# Side-chain swaps in a minibinder against a mycobacterial glyoxalase-family protein

The target was the glyoxalase/bleomycin resistance protein/dioxygenase from Mycobacterium.

Target sequence: MNPEPIPEGYTSLTPFLVVDGAAAAIEFYTDVFGAALVEKMLGPDGTVAHAELDFGRGRLQLSDPNPSYQLEAPSRTEAVTHSIALYCADVDAVLARAQNAGATLREGAQTFVTGDRFGSITDPFGQRWSIMTRVEDIDSTERERRLADWGAENL

Starting binder: MRFSPEELEEMAEEFVELLEEAVEEYADAEDDNETTTLAVWDAADRLAERYGGDSEEDEEEMGAIIMGYYHRGRLWLRELVRRVRRRR

Modelled complex:
């Protein structure tokens, strides 16, 4: 009975974010994205030393900054070094909740000819997100046909 | 680099033993997260008493070492906390 190399409940990748104000970020991600808190370990000063959220088909980890462990929150500039794509059931609802909770809308939700609907935000903690919902399931032949039609109309 | 690789291995083993003791001590906390927080702190304080220095830099180094041990063993610790609390 060998252990599974990838533990149950995990995928091959689990992002770890450093967030200045991680306790508030946990509330934001649970309220806006519908994530569930799995674990929260506090440091001596009451900051979040480690937390984990379950998104159903993936997990996210985060902490407050910890310079001694070389953990630094992102700058509050427009340039970022990463972005996370979140696939969800209803991008419009998520974007509305995100804005009501203080996120900045970068791109409003739009449906592309491929059947994907997406928008983008910067959350209140400086993290960039692409929020996506597959709203139509099309095959590659139909997708190629639609792209050809779209290109002819927009030339 | 206050510690040799061998000393770090010994400290890690001691930290695990301290965690096992602390989880039992704090098993009656409100929930798994509180037990984990209290246990990690108690074990960290005890390890620092043995190996810590006096300067702010020494304290920061010890904190980083302890967080490294926590990260490497967090799934084991999560299961330990769950198992011990479920026994009660």
């Amino acid at each position: 009975m060998n252990p599974e190399p990838i533990p149950e409940g995990y995928t091959s990748l689990t992002p770890f974010l450093v967030v200045d104000g991680a306790a508030a970020a946990i509330e934001f991600y649970t309220d806006v994205f519908g994530a569930a808190l799995v674990e929260k370990m506090l440091g001596p000063d009451g900051t979040v030393a480690h937390a984990e959220l379950d998104f159903g088909r993936g997990r996210l980890q985060l902490s407050d900054p910890n310079p001694s462990y070389q953990l630094e929150a992102p700058s509050r500039t427009e340039a970022v070094t990463h972005s996370i794509a979140l696939y969800c059931a209803d991008v419009d609802a998520v974007l509305a909740r995100a804005q009501n909770a203080g996120a900045t809308l970068r791109e409003g939700a739009q449906t592309f000819v491929t059947g994907d609907r997406f928008g983008s935000i910067t959350d209140p903690f400086g993290q960039r997100w692409s929020i996506m919902t597959r709203v139509e399931d099309i095959d590659s032949t139909e997708r190629e046909r639609r792209l050809a039609d779209w290109g002819a109309e927009n030339l | 680099m206050r510690f040799s690789p061998e000393e770090l291995e010994e400290m890690a083993e001691e930290f695990v033993e301290l965690l096992e003791e602390a989880v039992e001590e704090y098993a009656d906390a409100e929930d798994d997260n509180e037990t984990t927080t209290l246990a990690v702190w108690d074990a960290a304080d005890r390890l620092a008493e043995r190996y810590g220095g006096d300067s702010e830099e020494d304290e920061e180094e010890m904190g980083a070492i302890i967080m490294g041990y926590y990260h490497r063993g967090r799934l084991w610790l999560r299961e330990l906390v769950r198992r011990v609390r479920r026994r009660r």

All structures and binding outcomes here are computational predictions, and none comes from an assay.

## Aromatics and arginines on the binder's helices

The first variant tried W41Y+R74L, and predicted binding dropped. It put a smaller aromatic on helix 2 and removed a positive charge from helix 3. Neither it nor the starting binder could be placed reliably on the target, so no contact explained the drop. The start remained the template, meaning the best design so far, on which the next variant was built.

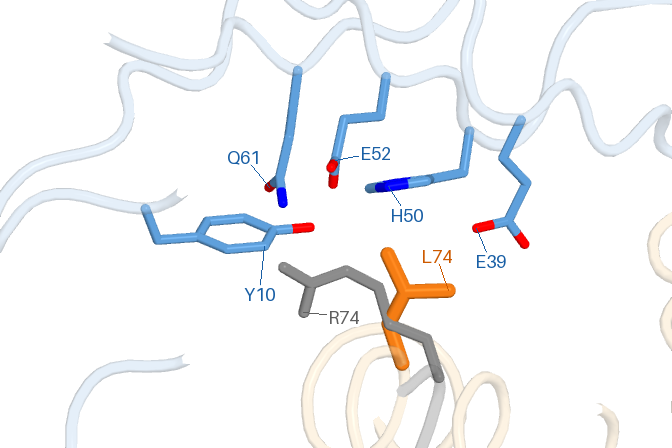
R74L near target Tyr10, Glu39, His50, Glu52 and Gln61, with the old side chain gray, the new one orange and target residues blue. Dashes in these pictures mark polar contacts in a single prediction; the text follows the consensus of the predictions, so the two can differ.

Y70F+R78S destabilized the modelled complex. These swaps took a hydroxyl and a long, positive side chain off helix 3, but the binding mode was still too uncertain to show which mattered. Neither was kept.

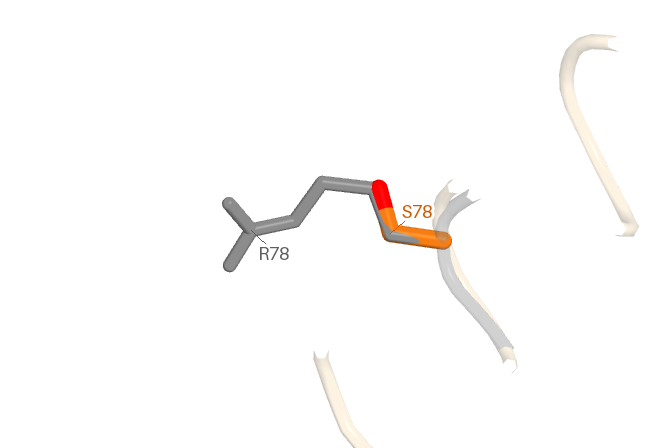
R78S, with the old binder laid onto the new pose and no target residue near enough to draw.

## The target's Ser68 loop and Glu39 strand

G63E+A64G appeared beneficial to predicted binding and became the template. There was now a credible binding mode, with binder Glu63 resting against target Ser68 and binder Gly64 grazing target Ser68 and Tyr69. Glutamate supplied a side chain where there had been none, while glycine may have let helix 3 approach the loop. Either swap, or both, could have been responsible.

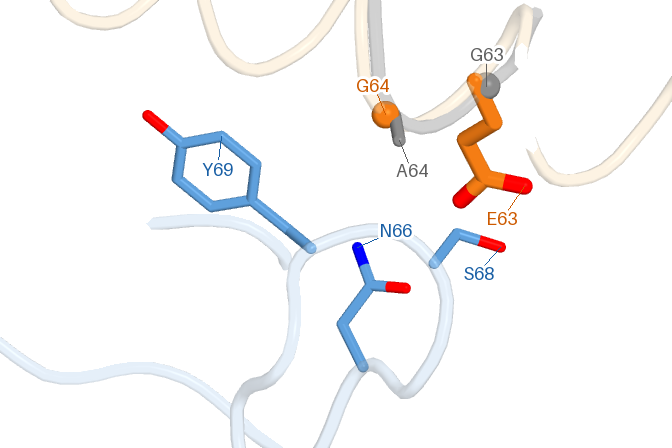
G63E+A64G beside target Asn66, Ser68 and Tyr69.

With N33D+E60A installed, the design was predicted to be a superior binder, and both swaps were carried forward. On helix 2, binder Asp33 lay against target Glu39 and Lys40 and hydrogen-bonded to the Lys40 backbone, just as asparagine had. On helix 3, Ala60 only brushed target Ser68, like the glutamate before it. These unchanged contacts did not explain the gain.

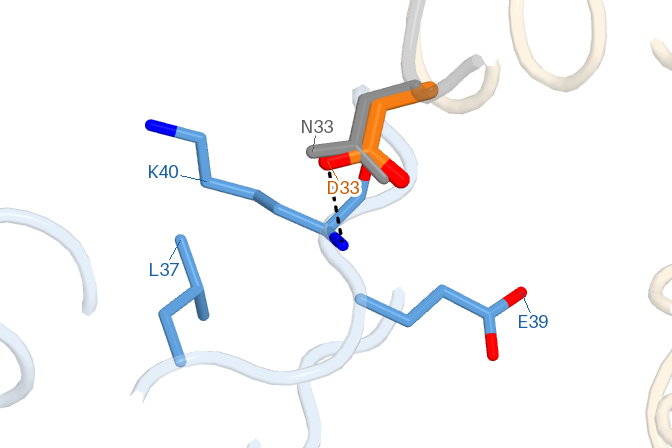
N33D beside target Leu37, Glu39 and Lys40.

T36L+G73Y made the binder far more potent than the template at binding the target, per the model. Binder Thr36 had scarcely reached target Glu39 and Met41, whereas Leu36 packed against both, and its larger nonpolar side chain plausibly suited the methionine. Binder position 73 had no lasting target contact before or after, though replacing a glycine could have steadied helix 3.

Elsewhere, binder Arg78 gained packing on target Glu39, binder Asp33 came close to that same negative charge, and binder Leu75 lost target Pro7. Neither swap could be credited alone, and the pair went into the template.

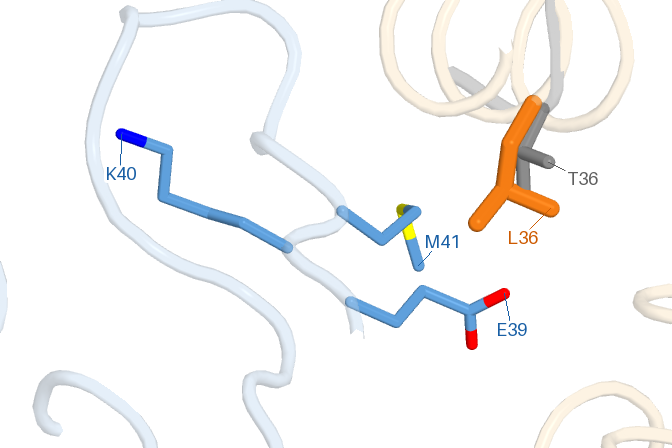
T36L beside target Glu39, Lys40 and Met41.

Computed binding after D33S+V40F was weaker, so the template stayed. Binder Ser33 kept the hydrogen bond to the target Lys40 backbone but lost aspartate's packing on Glu39 and Lys40. Binder Phe40 touched target Met41 as valine had, while binder Trp41 lost its contact with that methionine, perhaps crowded by the new ring. Removing the like-charge pairing with target Glu39 was not enough to compensate.

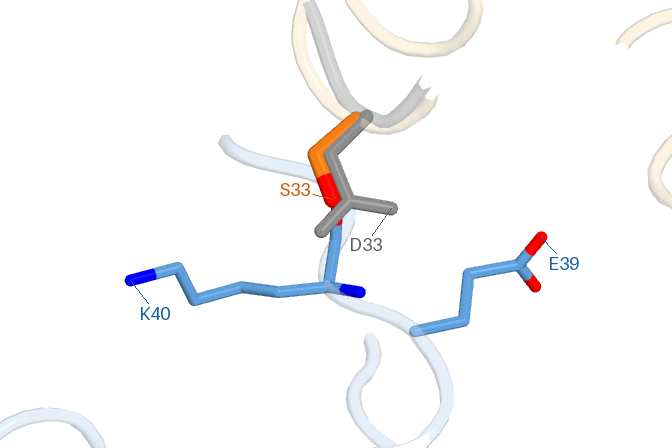
D33S beside target Glu39 and Lys40.

## Around target Met41, His50 and Glu52

The next variant tried Y70L+R78Y, and binding fell sharply in the model. Binder Arg78 had formed salt bridges with target Glu39 and Glu52 and a hydrogen bond to target Tyr10. Tyrosine offered only packing, on target Glu39 and Met41, leaving that acidic patch without the arginine's charge. Binder Leu70 kept target Met41 but no longer reached His50 as the tyrosine ring had.

The binder also shifted, gaining contacts at target Gly43 and Pro44, while its Asp33 let go of the Glu39 strand and its Glu63 approached the like-charged target Asp45. Both swaps were discarded.

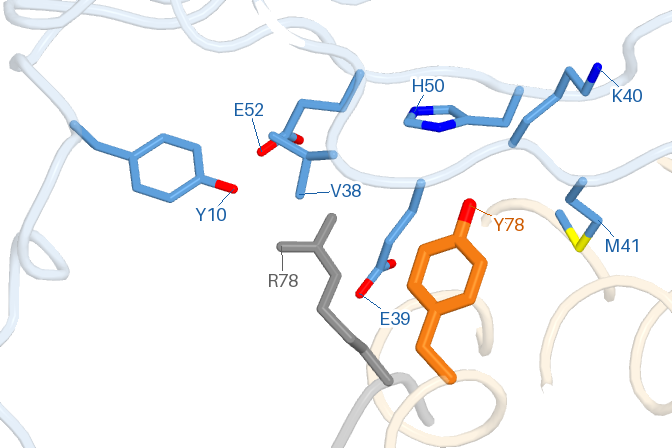
R78Y among target Tyr10, Glu39, Met41, His50 and Glu52.

The predicted outcome of W41H+H71I was a less stable complex, and the template was retained. Binder Trp41 had spread across target Met41, Gly43 and Pro44. The smaller histidine preserved only the hydrogen bond to the target Leu42 backbone. At binder position 71, isoleucine held on to target Tyr69 but lost Phe16.

Binder Met67 also came off target Met41, although binder Glu63 gained a hydrogen bond to target Ser68. Reduced ring surface at either swapped position was a likely cost.

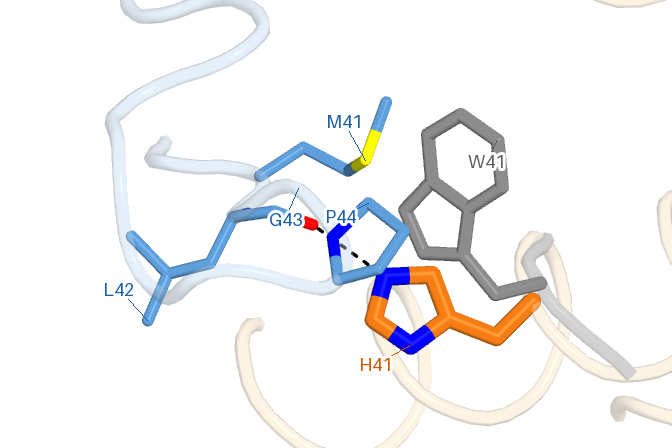
W41H beside target Met41, Leu42, Gly43 and Pro44.

Y70I+R78Q appeared highly detrimental to modelled binding and was dropped. Binder Gln78 still lay against target Glu39, but it lacked the charge for arginine's salt bridges and also lost the hydrogen bond to target Tyr10. Binder Ile70 touched target Met41 without reaching His50, and binder Trp41 and Met67 both lost that methionine. The result echoed Y70L+R78Y, but since both positions changed each time, their shares could not be separated.

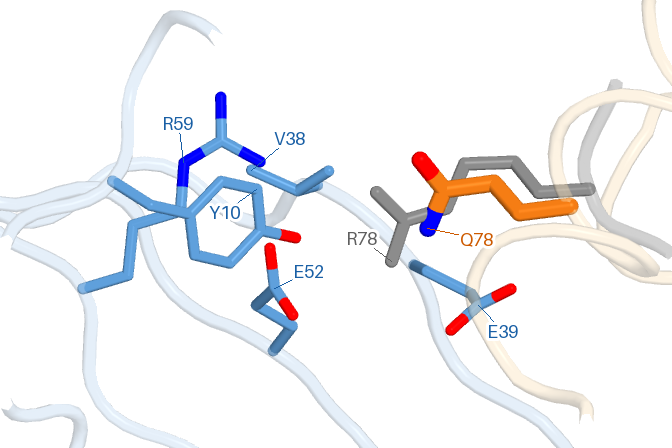
R78Q among target Tyr10, Val38, Glu39, Glu52 and Arg59.

## Between target Tyr69 and the Met41 strand

With G64T+M67I installed, the design was expected to be an inferior binder, and it was not kept. Binder Met67 had spanned target Met41, Ala49 and Tyr69, whereas the shorter, branched isoleucine reached only Tyr69. Binder Thr64 met that tyrosine more fully than glycine had, yet binder Glu63 lost target Ser68 and binder Trp41 lost target Met41. New contacts from binder Tyr70 and His71 to target Glu39 and His50, respectively, apparently did not make up the difference.

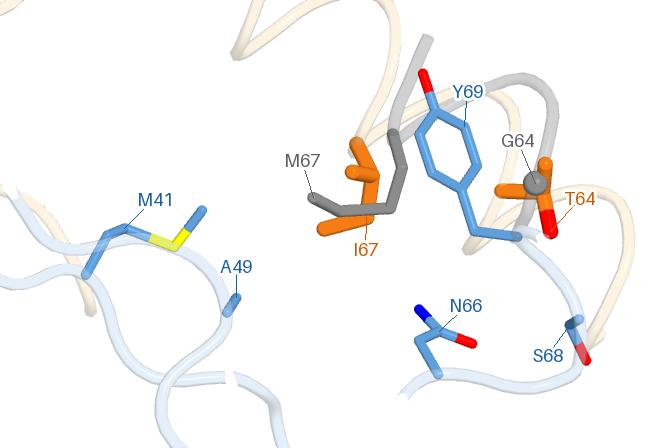
G64T+M67I near target Met41, Ala49, Asn66, Ser68 and Tyr69.

Predicted binding after L36T+E63D was about the same, so the template stood. Binder Thr36 only skimmed target Glu39 and Met41, and the shorter Asp63 only skimmed target Ser68, where leucine and glutamate had packed. The looser contacts did not account for the even result. Because this variant undid T36L at little apparent cost, it also cautioned against crediting Leu36 alone for the earlier large gain.

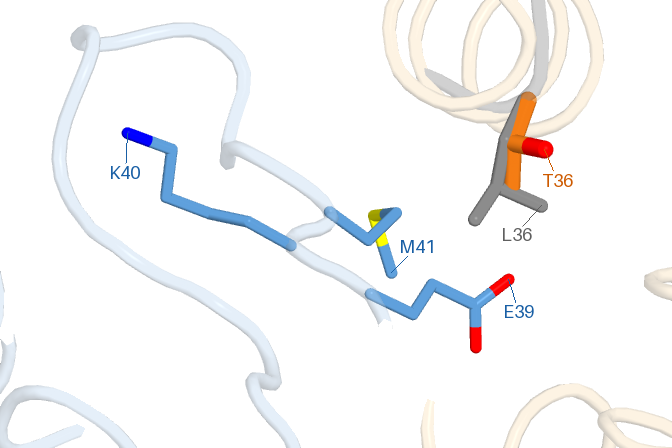
L36T beside target Glu39, Lys40 and Met41.

D33P+L36F left the binder far less potent at binding than the template, according to the model, and was set aside. No reliable binding mode remained, so the new contacts were unknown. Proline could have distorted helix 2 where binder Asp33 had engaged target Lys40, or phenylalanine could have been too bulky for leucine's place against target Glu39 and Met41.

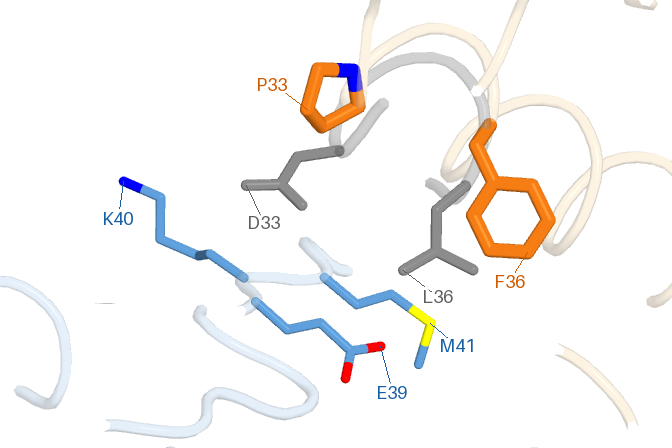
D33P+L36F near target Glu39, Lys40 and Met41.

Another variant tried V40A+Y70R, and computed binding dropped steeply. Binder Val40 and Tyr70 had both leaned on target Met41, with the tyrosine also covering target His50. After the swaps, the binder could not be positioned with confidence. Shrinking one side chain and putting a charge on the other may have spoiled the nonpolar cluster around the methionine. The template was unchanged.

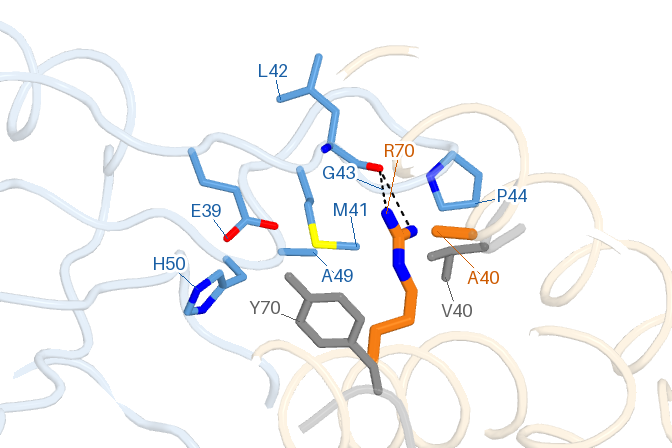
V40A+Y70R near target Glu39, Met41, Pro44, Ala49 and His50.

## The rim at target Tyr10, Lys40 and Ser68

G64Q+L75K strongly destabilized the predicted complex and was not carried forward. Binder Gln64 packed against target Tyr69, which glycine had only grazed, and binder Lys75 touched target Tyr10 as leucine had. Target Glu39 changed partners, gaining a hydrogen bond from binder Tyr70 and a salt bridge from Arg74 while losing packing from binder Asp33 and Leu36. Extra bulk at position 64 may have altered how the helices sat, but the contacts did not readily explain so large a loss.

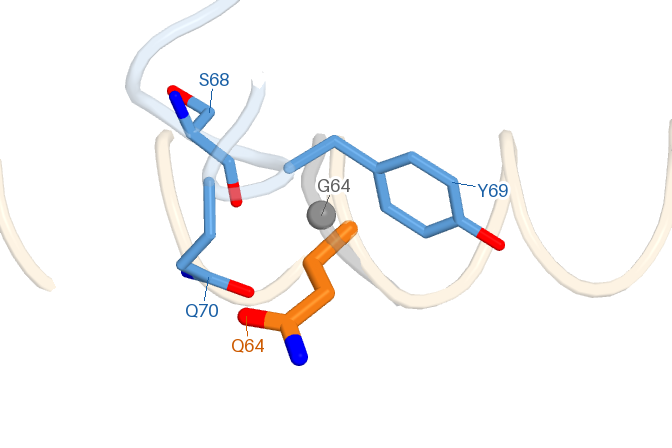
G64Q beside target Ser68, Tyr69 and Gln70.

D33E+E63Q appeared detrimental to computed binding, and the template was kept. Binder Glu33 still touched target Lys40 but lost the backbone hydrogen bond and the packing on Glu39. Its charge matched aspartate's, which suggested that length mattered here. However, binder Gln63 also sat more loosely on target Ser68 than glutamate had, so either swap could have contributed.

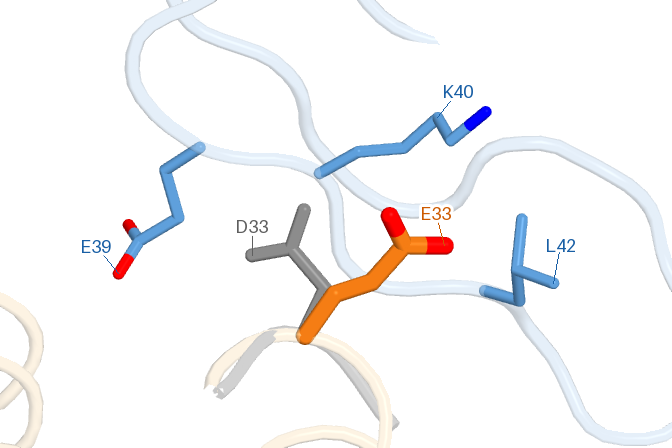
D33E beside target Glu39, Lys40 and Leu42.

With E63R+M67Q installed, the design was predicted to be a far inferior binder. Binder Arg63 left target Ser68 for Pro44 and a salt bridge with Asp45. Binder Gln67 hydrogen-bonded to target Asn66 and the Ala49 backbone and touched target Tyr69 and Leu71, but gave up methionine's packing on Met41 and Ala49. Binder Tyr70 and Arg74 gained polar contacts to target Glu39.

Polar groups must shed water to pair up, so the new bonds may have repaid less than the lost nonpolar packing was worth. Neither swap was kept.

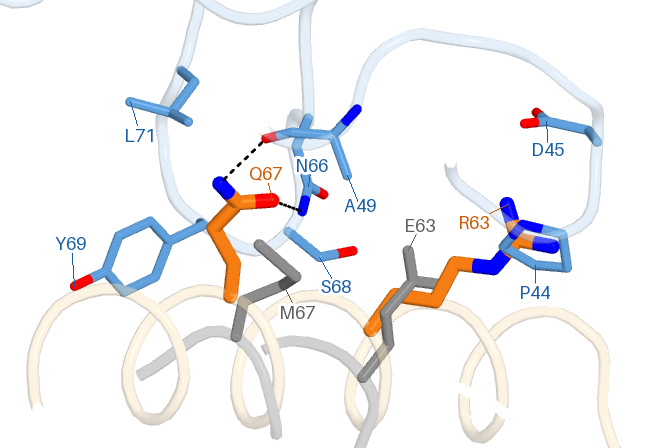
E63R+M67Q among target Pro44, Asp45, Ala49, Asn66, Ser68, Tyr69 and Leu71.

## The interface as a whole

The best design was the template reached with T36L+G73Y, carrying N33D+T36L+E60A+G63E+A64G+G73Y in all. It was predicted to bind far better than the start, with a confidently modelled interface.

Final binder: MRFSPEELEEMAEEFVELLEEAVEEYADAEDDDETLTLAVWDAADRLAERYGGDSEEDEAEMEGIIMGYYHRYRLWLRELVRRVRRRR

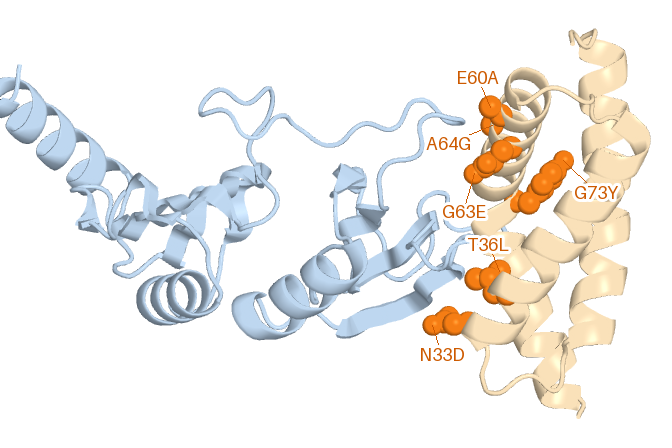
The final complex, with the target pale blue, the binder pale orange and side chains that differ from the start as orange spheres.

The predictions favored surrounding target Met41 with nonpolar and aromatic side chains, although paired swaps make each single-position preference an inference. On the binder, that meant a modest Val40, a broad Trp41, a long, flexible Met67 and a Tyr70 ring that also reached target His50. Binder His71 against target Phe16 and Tyr69, and binder Leu75 against target Tyr10, extended this surface.

They also favored positive charge facing target Glu39 and Glu52, with binder Arg78 bridging to both and Arg74 to Glu52. Along the target backbone, a short polar Asp33 on the binder bonded to Lys40, while binder Thr37 and Trp41 bonded to Leu42. Glycine was the preferred residue at binder position 64, and positions 36 and 63 together tolerated threonine and aspartate.

The predictions disfavored variants that removed Arg78's charge, trimmed the aromatic rings, shortened Met67 or made it polar, added bulk at 40 or 64, or paired proline at 33 with phenylalanine at 36. Extra hydrogen bonds and salt bridges did not rescue variants that gave up packing around target Met41.